A binder for QslA, a LasR-specific antiactivator from Pseudomonas, has to cover a surface of mixed chemistry. Helices at this site display greasy side chains alongside polar ones, and neighboring loops expose backbone groups. Shielding a greasy group from water is generally favorable, but burying a polar one carries a cost unless it finds a new hydrogen-bonding partner.

The target sequence was: MTNSNNLIVLPSNTHPVEIPAADGQPGLTLTWPIPTQPAADQGILLAESWLAGEADGYLWTRLVHGRIEHMDNWRRMAFEIGFLTRLQQRLGRMPE

The starting design, a helical minibinder of 63 residues, was: DALYRIKEHNLEQIIKGLQRLLARQPDPNSPKAKQLRQDLAGAKAHLKAVRETIKEMEKAAQQ

A model of the two together, with the target as the first chain:
């Protein structure tokens, strides 16, 4: 009765998403239940656009607007991880 | 959840980076400095929300 563990034993994360290394900071590879690489790539691109100063705007407004373009939670999460990881790679490298 | 811990680490580093960028602004009243202050506040709010989610998940796992 309490062993409804068939949900736990099923492999669900078989689709890799890769966030490349940048500025000498290591990249990130995650596995997901669905293919999410294009969403992660869009997050990376949005972060790079902000870092390059190509548009005026606040960082978190860009995240919110970019995220709502992805209609499911897995793609939204991949987008956010791509965005945040690229930002930390570039910003975390900066010397004091 | 591993994803939230990744977000937490990323946000911690982003906050440090934004603080360094802001400290290097030659004019604290420039449009860029104002943008950085708002972005820093947003990053801190986002980190707080992520930490609260992590704490909720840890509490649930202990029950």
């Amino acid at each position: 009765m309490t062993n409804s563990n068939n949900l736990i034993v099923l492999p669900s994360n078989t689709h890799p998403v890769e966030i490349p290394a940048a500025d000498g900071q290591p990249g990130l590879t995650l596995t997901w239940p669905i293919p999410t690489q294009p969403a992660a790539d869009q997050g990376i691109l949005l972060a790079e656009s902000w870092l390059a100063g190509e548009a005026d705007g606040y960082l978190w407004t860009r995240l919110v607007h970019g995220r709502i373009e992805h209609m499911d939670n897995w793609r939204r999460m991949a987008f956010e991880i791509g965005f945040l990881t690229r930002l930390q790679q570039r910003l975390g490298r900066m010397p004091e | 959840d591993a994803l939230y811990r990744i977000k937490e680490h990323n946000l911690e580093q982003i906050i440090k980076g934004l603080q360094r960028l802001l400290a290097r602004q030659p004019d604290p009243n420039s449009p860029k400095a104002k943008q950085l202050r708002q972005d820093l506040a947003g990053a801190k709010a986002h980190l707080k929300a992520v930490r609260e989610t992590i704490k909720e998940m840890e509490k649930a796992a202990q029950q």

Every structure and effect on binding described here was computed, and none was measured. Each trial made one swap in the baseline, the best design up to that point. Swapped residues belong to the binder, and the partners they touch belong to the target.

## Trial 1: L11S

L11, in the binder's first helix, rested against target W60. With serine in its place, predicted affinity sank below the baseline's, and leucine stayed. S11 made no lasting contact, probably because a short, polar side chain could neither reach the tryptophan ring nor shield it from water.

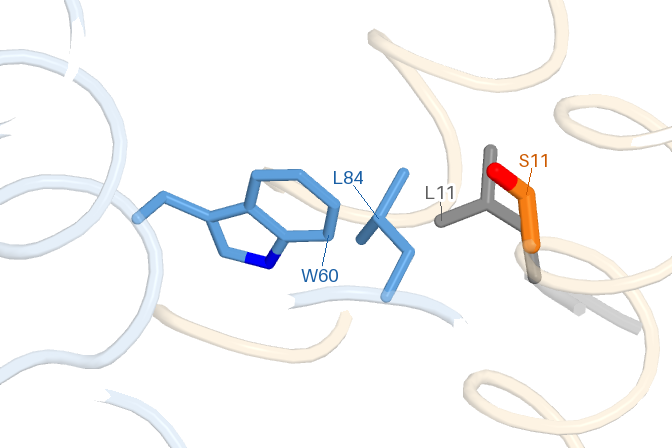
L11S beside target W60 and L84, with the old side chain in gray, the new one in orange and target residues in blue. Here and below, any dashes link polar atoms that lie close in one sampled model; the text counts only contacts that most of the models share.

## Trial 2: D39F

D39, in the second helix, touched target Y58 and L59, hydrogen-bonded to the L59 backbone, and used its own backbone to bond with W60. Phenylalanine made for a worse binder in the prediction and was rejected. F39 lay against W50 and W60, but both hydrogen bonds were gone. The new aromatic contacts apparently did not repay the disruption.

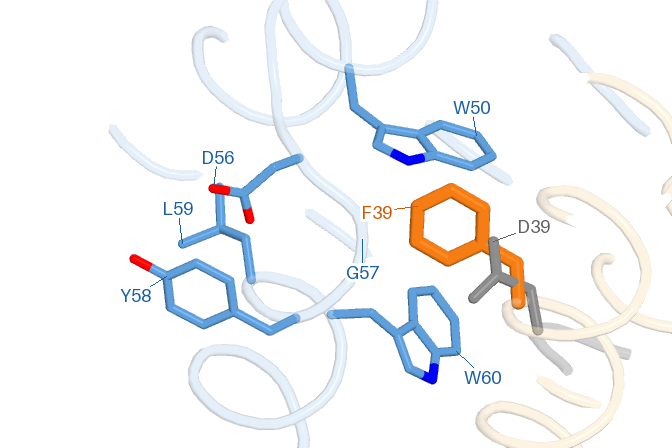
D39F among target W50, Y58, L59 and W60.

## Trial 3: N10A

N10, in the first helix, lay against target L84 and Q88 and hydrogen-bonded to T85. The computed verdict on alanine was beneficial, and N10A entered the baseline. A10 kept the L84 and Q88 contacts without the hydrogen bond. A methyl group may have fitted the target helix more comfortably, while sparing the cost of stripping water from an amide.

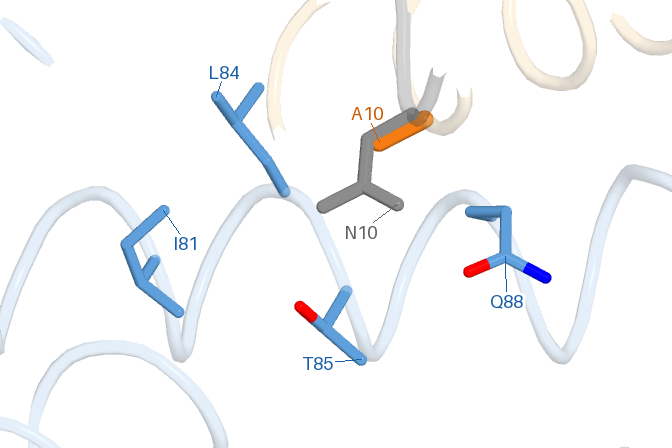
N10A facing target I81, L84, T85 and Q88.

## Trial 4: L11F

In the new baseline, L11 only grazed target W60 and L84. The phenylalanine variant's predicted affinity rose, and the swap was carried forward. F11 settled against both residues. Binder I14 and H46 also gained contact with W60, while I14 left Q88 and H46 lost a hydrogen bond to E80. Together with the serine result, this suggested a hydrophobic space that a larger side chain filled better.

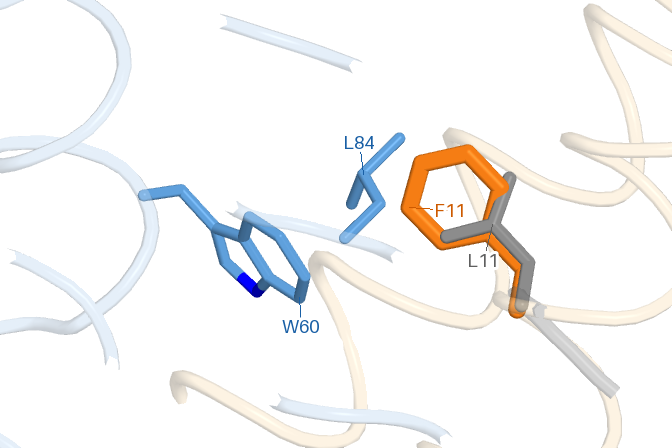
L11F beside target W60 and L84.

## Trial 5: L3P

L3, near the beginning of the first helix, touched target M77 and I81. Proline made for a better modelled binder and joined the baseline. P3 retained only M77, but binder Y4 and K7 now reached M77 too, and binder I6 reached I81. Proline is often tolerated in a helix's first turn, and removing leucine may have let this end settle differently against the target.

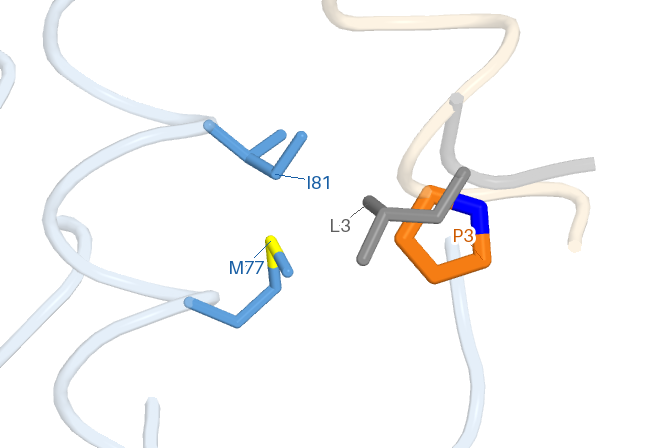
L3P beside target M77 and I81.

## Trial 6: K32S

Binder K32, in the second helix, had no persistent partner on the target. Serine was computed to be inconsequential, so lysine remained. S32 found no partner either. Contacts shifted elsewhere, with binder L18 gaining L91 and binder Q35 losing G57 and Y58, among other changes, but these seemed to have little net effect.

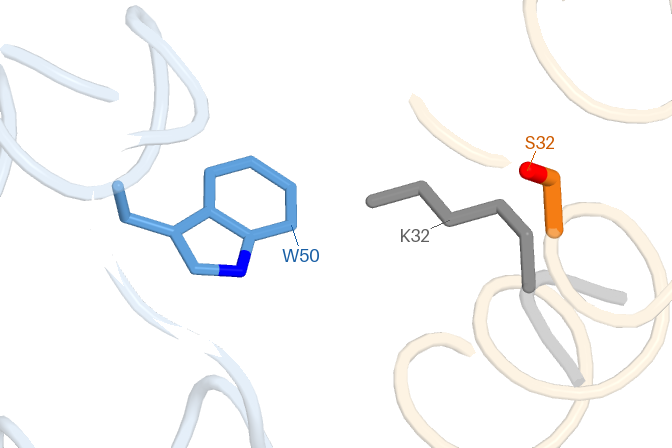
K32S shown with target W50.

## Trial 7: L36F

L36, one turn farther along, also lacked a steady contact. With phenylalanine, expected affinity stayed level, and the baseline was retained. F36 did reach target W50, but the ring perhaps buried too little additional surface to matter.

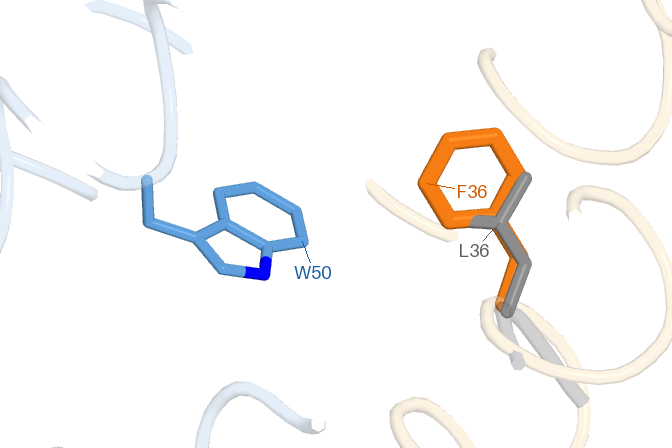
L36F beside target W50.

## Trial 8: D39L

D39 still touched target L59 and made its hydrogen bonds with L59 and W60. Leucine left predicted binding essentially unchanged and was not adopted. L39 lost the bond to L59, touched W50 and G57, and preserved the bond from its own backbone to W60. Nearby, binder K32 bonded to the A55 backbone and binder Q35 rearranged its loop contacts. Aspartate was thus replaceable. Keeping the W60 bond may explain why leucine fared better than phenylalanine, although the two were tried on different baselines.

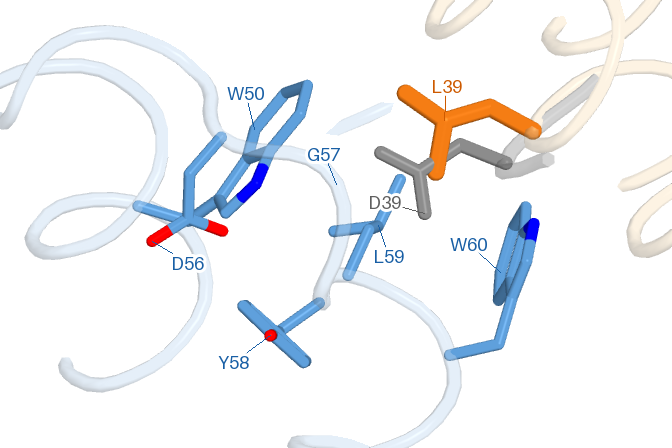
D39L among target W50, G57, L59 and W60.

## Trial 9: I14Y

I14, midway along the first helix, nestled against target W60, L84 and L87. The computed verdict on tyrosine was severely detrimental, and isoleucine stayed. The variant could not be placed reliably on the target, so its contacts were unknown. A long ring tipped with a hydroxyl was plausibly too bulky or too polar for this hydrophobic cluster.

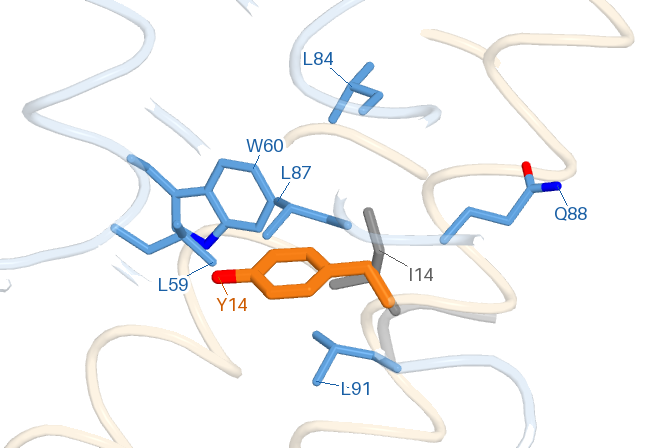
I14Y laid onto the earlier design's pose, among target L59, W60, L84 and L87.

## Trial 10: R20K

R20, late in the first helix, leaned on target loop residue M94. The lysine variant's predicted affinity was about that of the baseline, which kept arginine. K20 touched M94 and E96 and hydrogen-bonded to the M94 backbone. Both side chains are long and positive, and competition from water probably left the extra bond worth little.

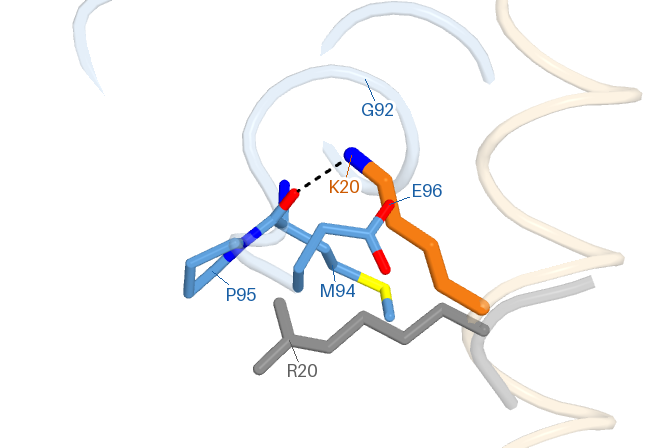
R20K near target G92, M94, P95 and E96.

## Trial 11: P3E

P3 touched target M77. Glutamate made for a comparable binder in the calculation, and proline was kept. E3 hydrogen-bonded to target W32 and lay against W32, M77 and I81, while binder I6 and K7 lost I81. These gains and losses may have cancelled. Since such different residues served about equally, the earlier advantage over leucine was unlikely to require proline's ring.

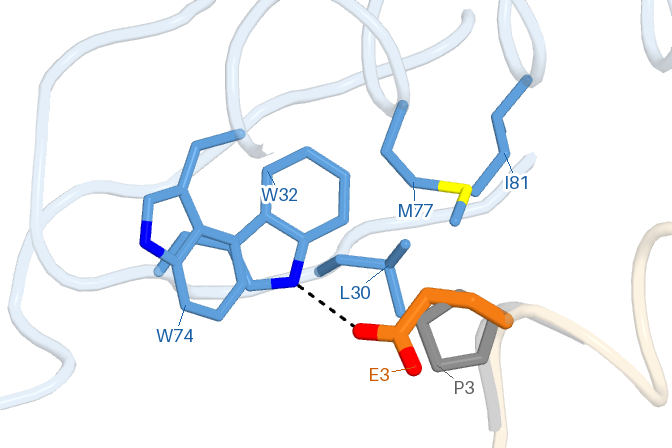
P3E among target L30, W32, W74, M77 and I81.

## Trial 12: A43V

A43, in the second helix, sat against target W60. Valine was predicted to be strongly detrimental and was discarded. V43 merely brushed L59. Binder F11 and I14 both lost W60, and the backbone of binder D39 lost its hydrogen bond to that residue. The added methyl groups probably crowded the tryptophan, upsetting contacts from both helices at once.

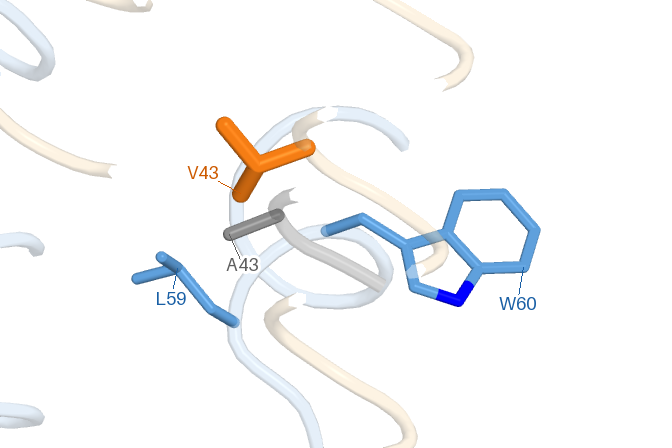
A43V beside target L59 and W60.

## Trial 13: L36Y

L36, still without a regular partner, was swapped for tyrosine. Modelled affinity held level, and leucine remained. Y36 met target W50 just as phenylalanine had, which suggested that reaching this tryptophan from position 36 offered little, with or without a hydroxyl.

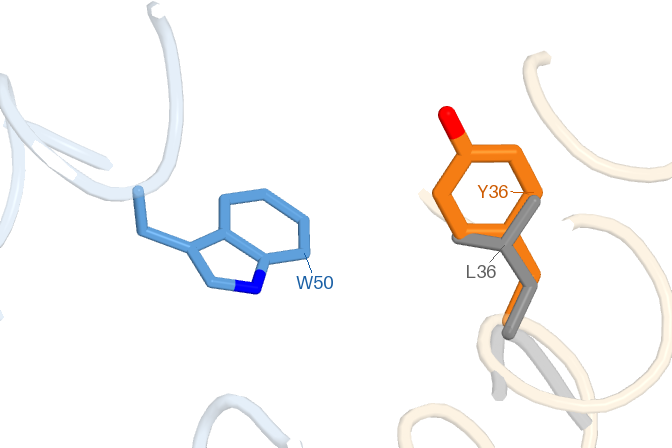
L36Y beside target W50.

## Trial 14: A10I

A10 lay against target L84 and Q88. Isoleucine made for a far worse predicted binder, so alanine stayed. I10 kept both partners, but contacts changed on either side. Binder Y4 and K7 lost M77 and I6 lost I81, whereas binder I14 gained Q88 and L18 and L21 gained L91. The branched side chain may have acted as a wedge that tilted the helix. Alanine's advantage over both asparagine and isoleucine pointed to a limit on size.

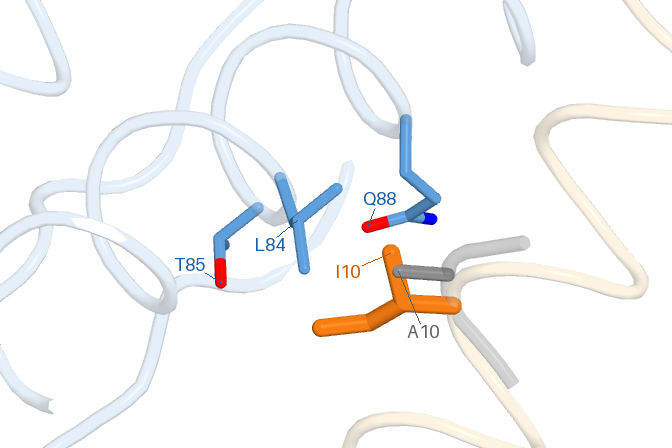
A10I facing target L84, T85 and Q88.

## Trial 15: Q13F

Q13, in the first helix, rested on target Q88. The computed effect of phenylalanine was negligible, and the baseline stood. F13 touched the same residue, and binder L21 gained L91. With only a polar partner, the ring presumably had little hydrophobic surface to cover.

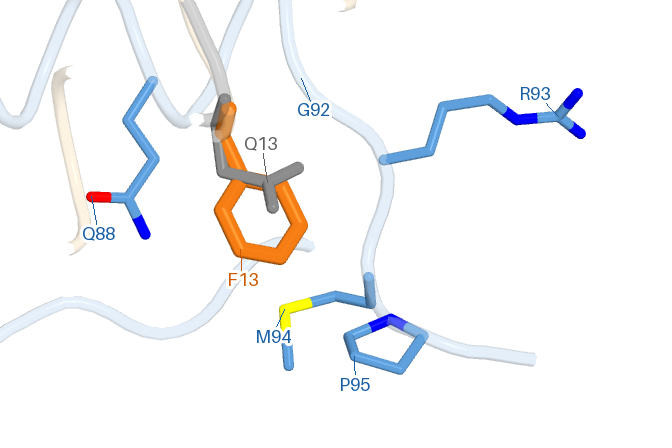
Q13F near target Q88, G92, R93 and M94.

## Trial 16: Q35K

Q35, in the second helix, touched target Y58 and hydrogen-bonded to the G57 backbone. With lysine, expected affinity remained close to the baseline's, and glutamine was retained. K35 kept Y58 but lost the bond, while binder I6 and R20 lost L28 and M94, respectively. These outlying interactions appeared to contribute little.

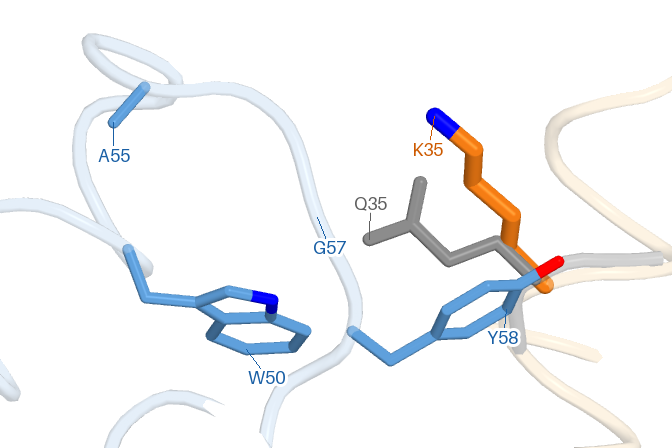
Q35K among target W50, A55, G57 and Y58.

## Trial 17: L21M

L21, late in the first helix, touched target M94. Methionine made for much the same binder in the prediction and was not carried forward. M21 only skimmed L91 and M94, suggesting that a snug fit mattered little at this position.

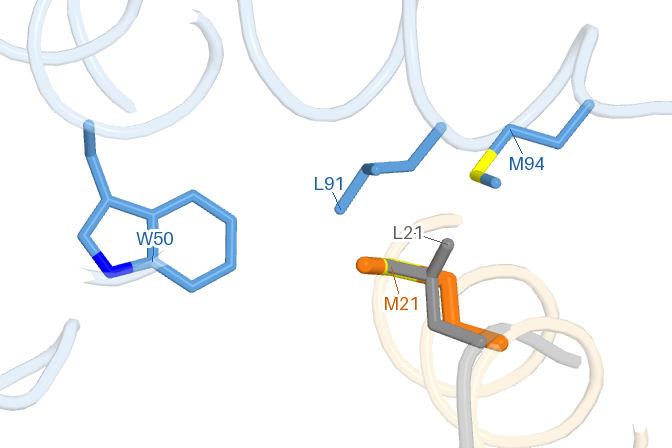
L21M near target W50, L91 and M94.

## Trial 18: I14L

I14, seated against target W60, L84 and L87, was swapped for its isomer leucine. The computed verdict was heavily detrimental, and isoleucine remained. L14 kept W60 and L87 but exchanged L84 for L59. Binder K7 also lost L84 and binder A10 lost Q88, although binder L21 gained L91. Since size and greasiness hardly changed, shape was the likely cause: isoleucine branches nearer the backbone than either leucine or tyrosine.

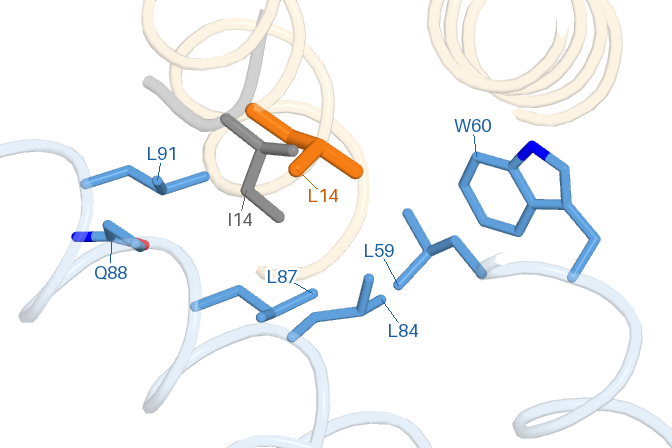
I14L among target L59, W60, L84 and L87.

## What the target favors

The best design combined N10A, L11F and L3P and was predicted to bind far better than the start. Its sequence was: DAPYRIKEHAFEQIIKGLQRLLARQPDPNSPKAKQLRQDLAGAKAHLKAVRETIKEMEKAAQQ

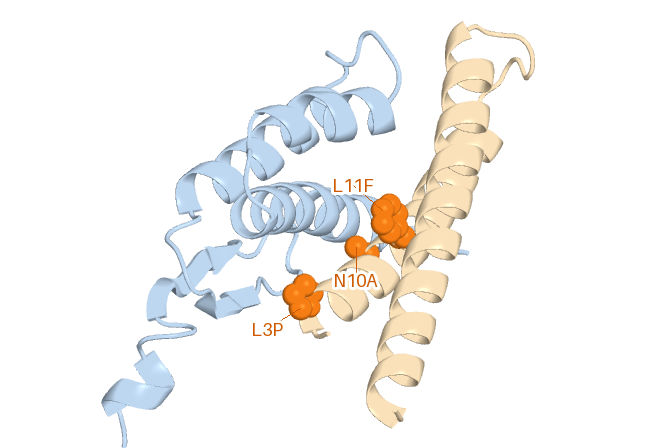
The whole final complex, with the target in pale blue, the binder in pale orange and the side chains changed by L3P, N10A and L11F as orange spheres.

The predictions favored a closely fitted hydrophobic core around target W60, L84 and L87, carried by binder positions 10, 11, 14 and 43. Position 11 did best with a large aromatic side chain, and position 14 with the particular shape of isoleucine. Positions 10 and 43 favored alanine, apparently because the binder's helices passed close to the target there.

Around that core, the preferences were looser. Proline or glutamate suited position 3, near target M77. Position 39 accepted aspartate or leucine, both of which preserved its backbone hydrogen bond to W60. Binder K7 formed a salt bridge with target E80, though no swap tested its worth. The swaps at positions 13, 20, 21, 32, 35 and 36 made little predicted difference, even when they added contacts.

The choices to avoid, by these predictions, were extra bulk at 10 or 43, a small polar residue at 11, leucine or tyrosine at 14, leucine at 3 and phenylalanine at 39. Fit at the center of the site counted for more than additional contacts at its edge.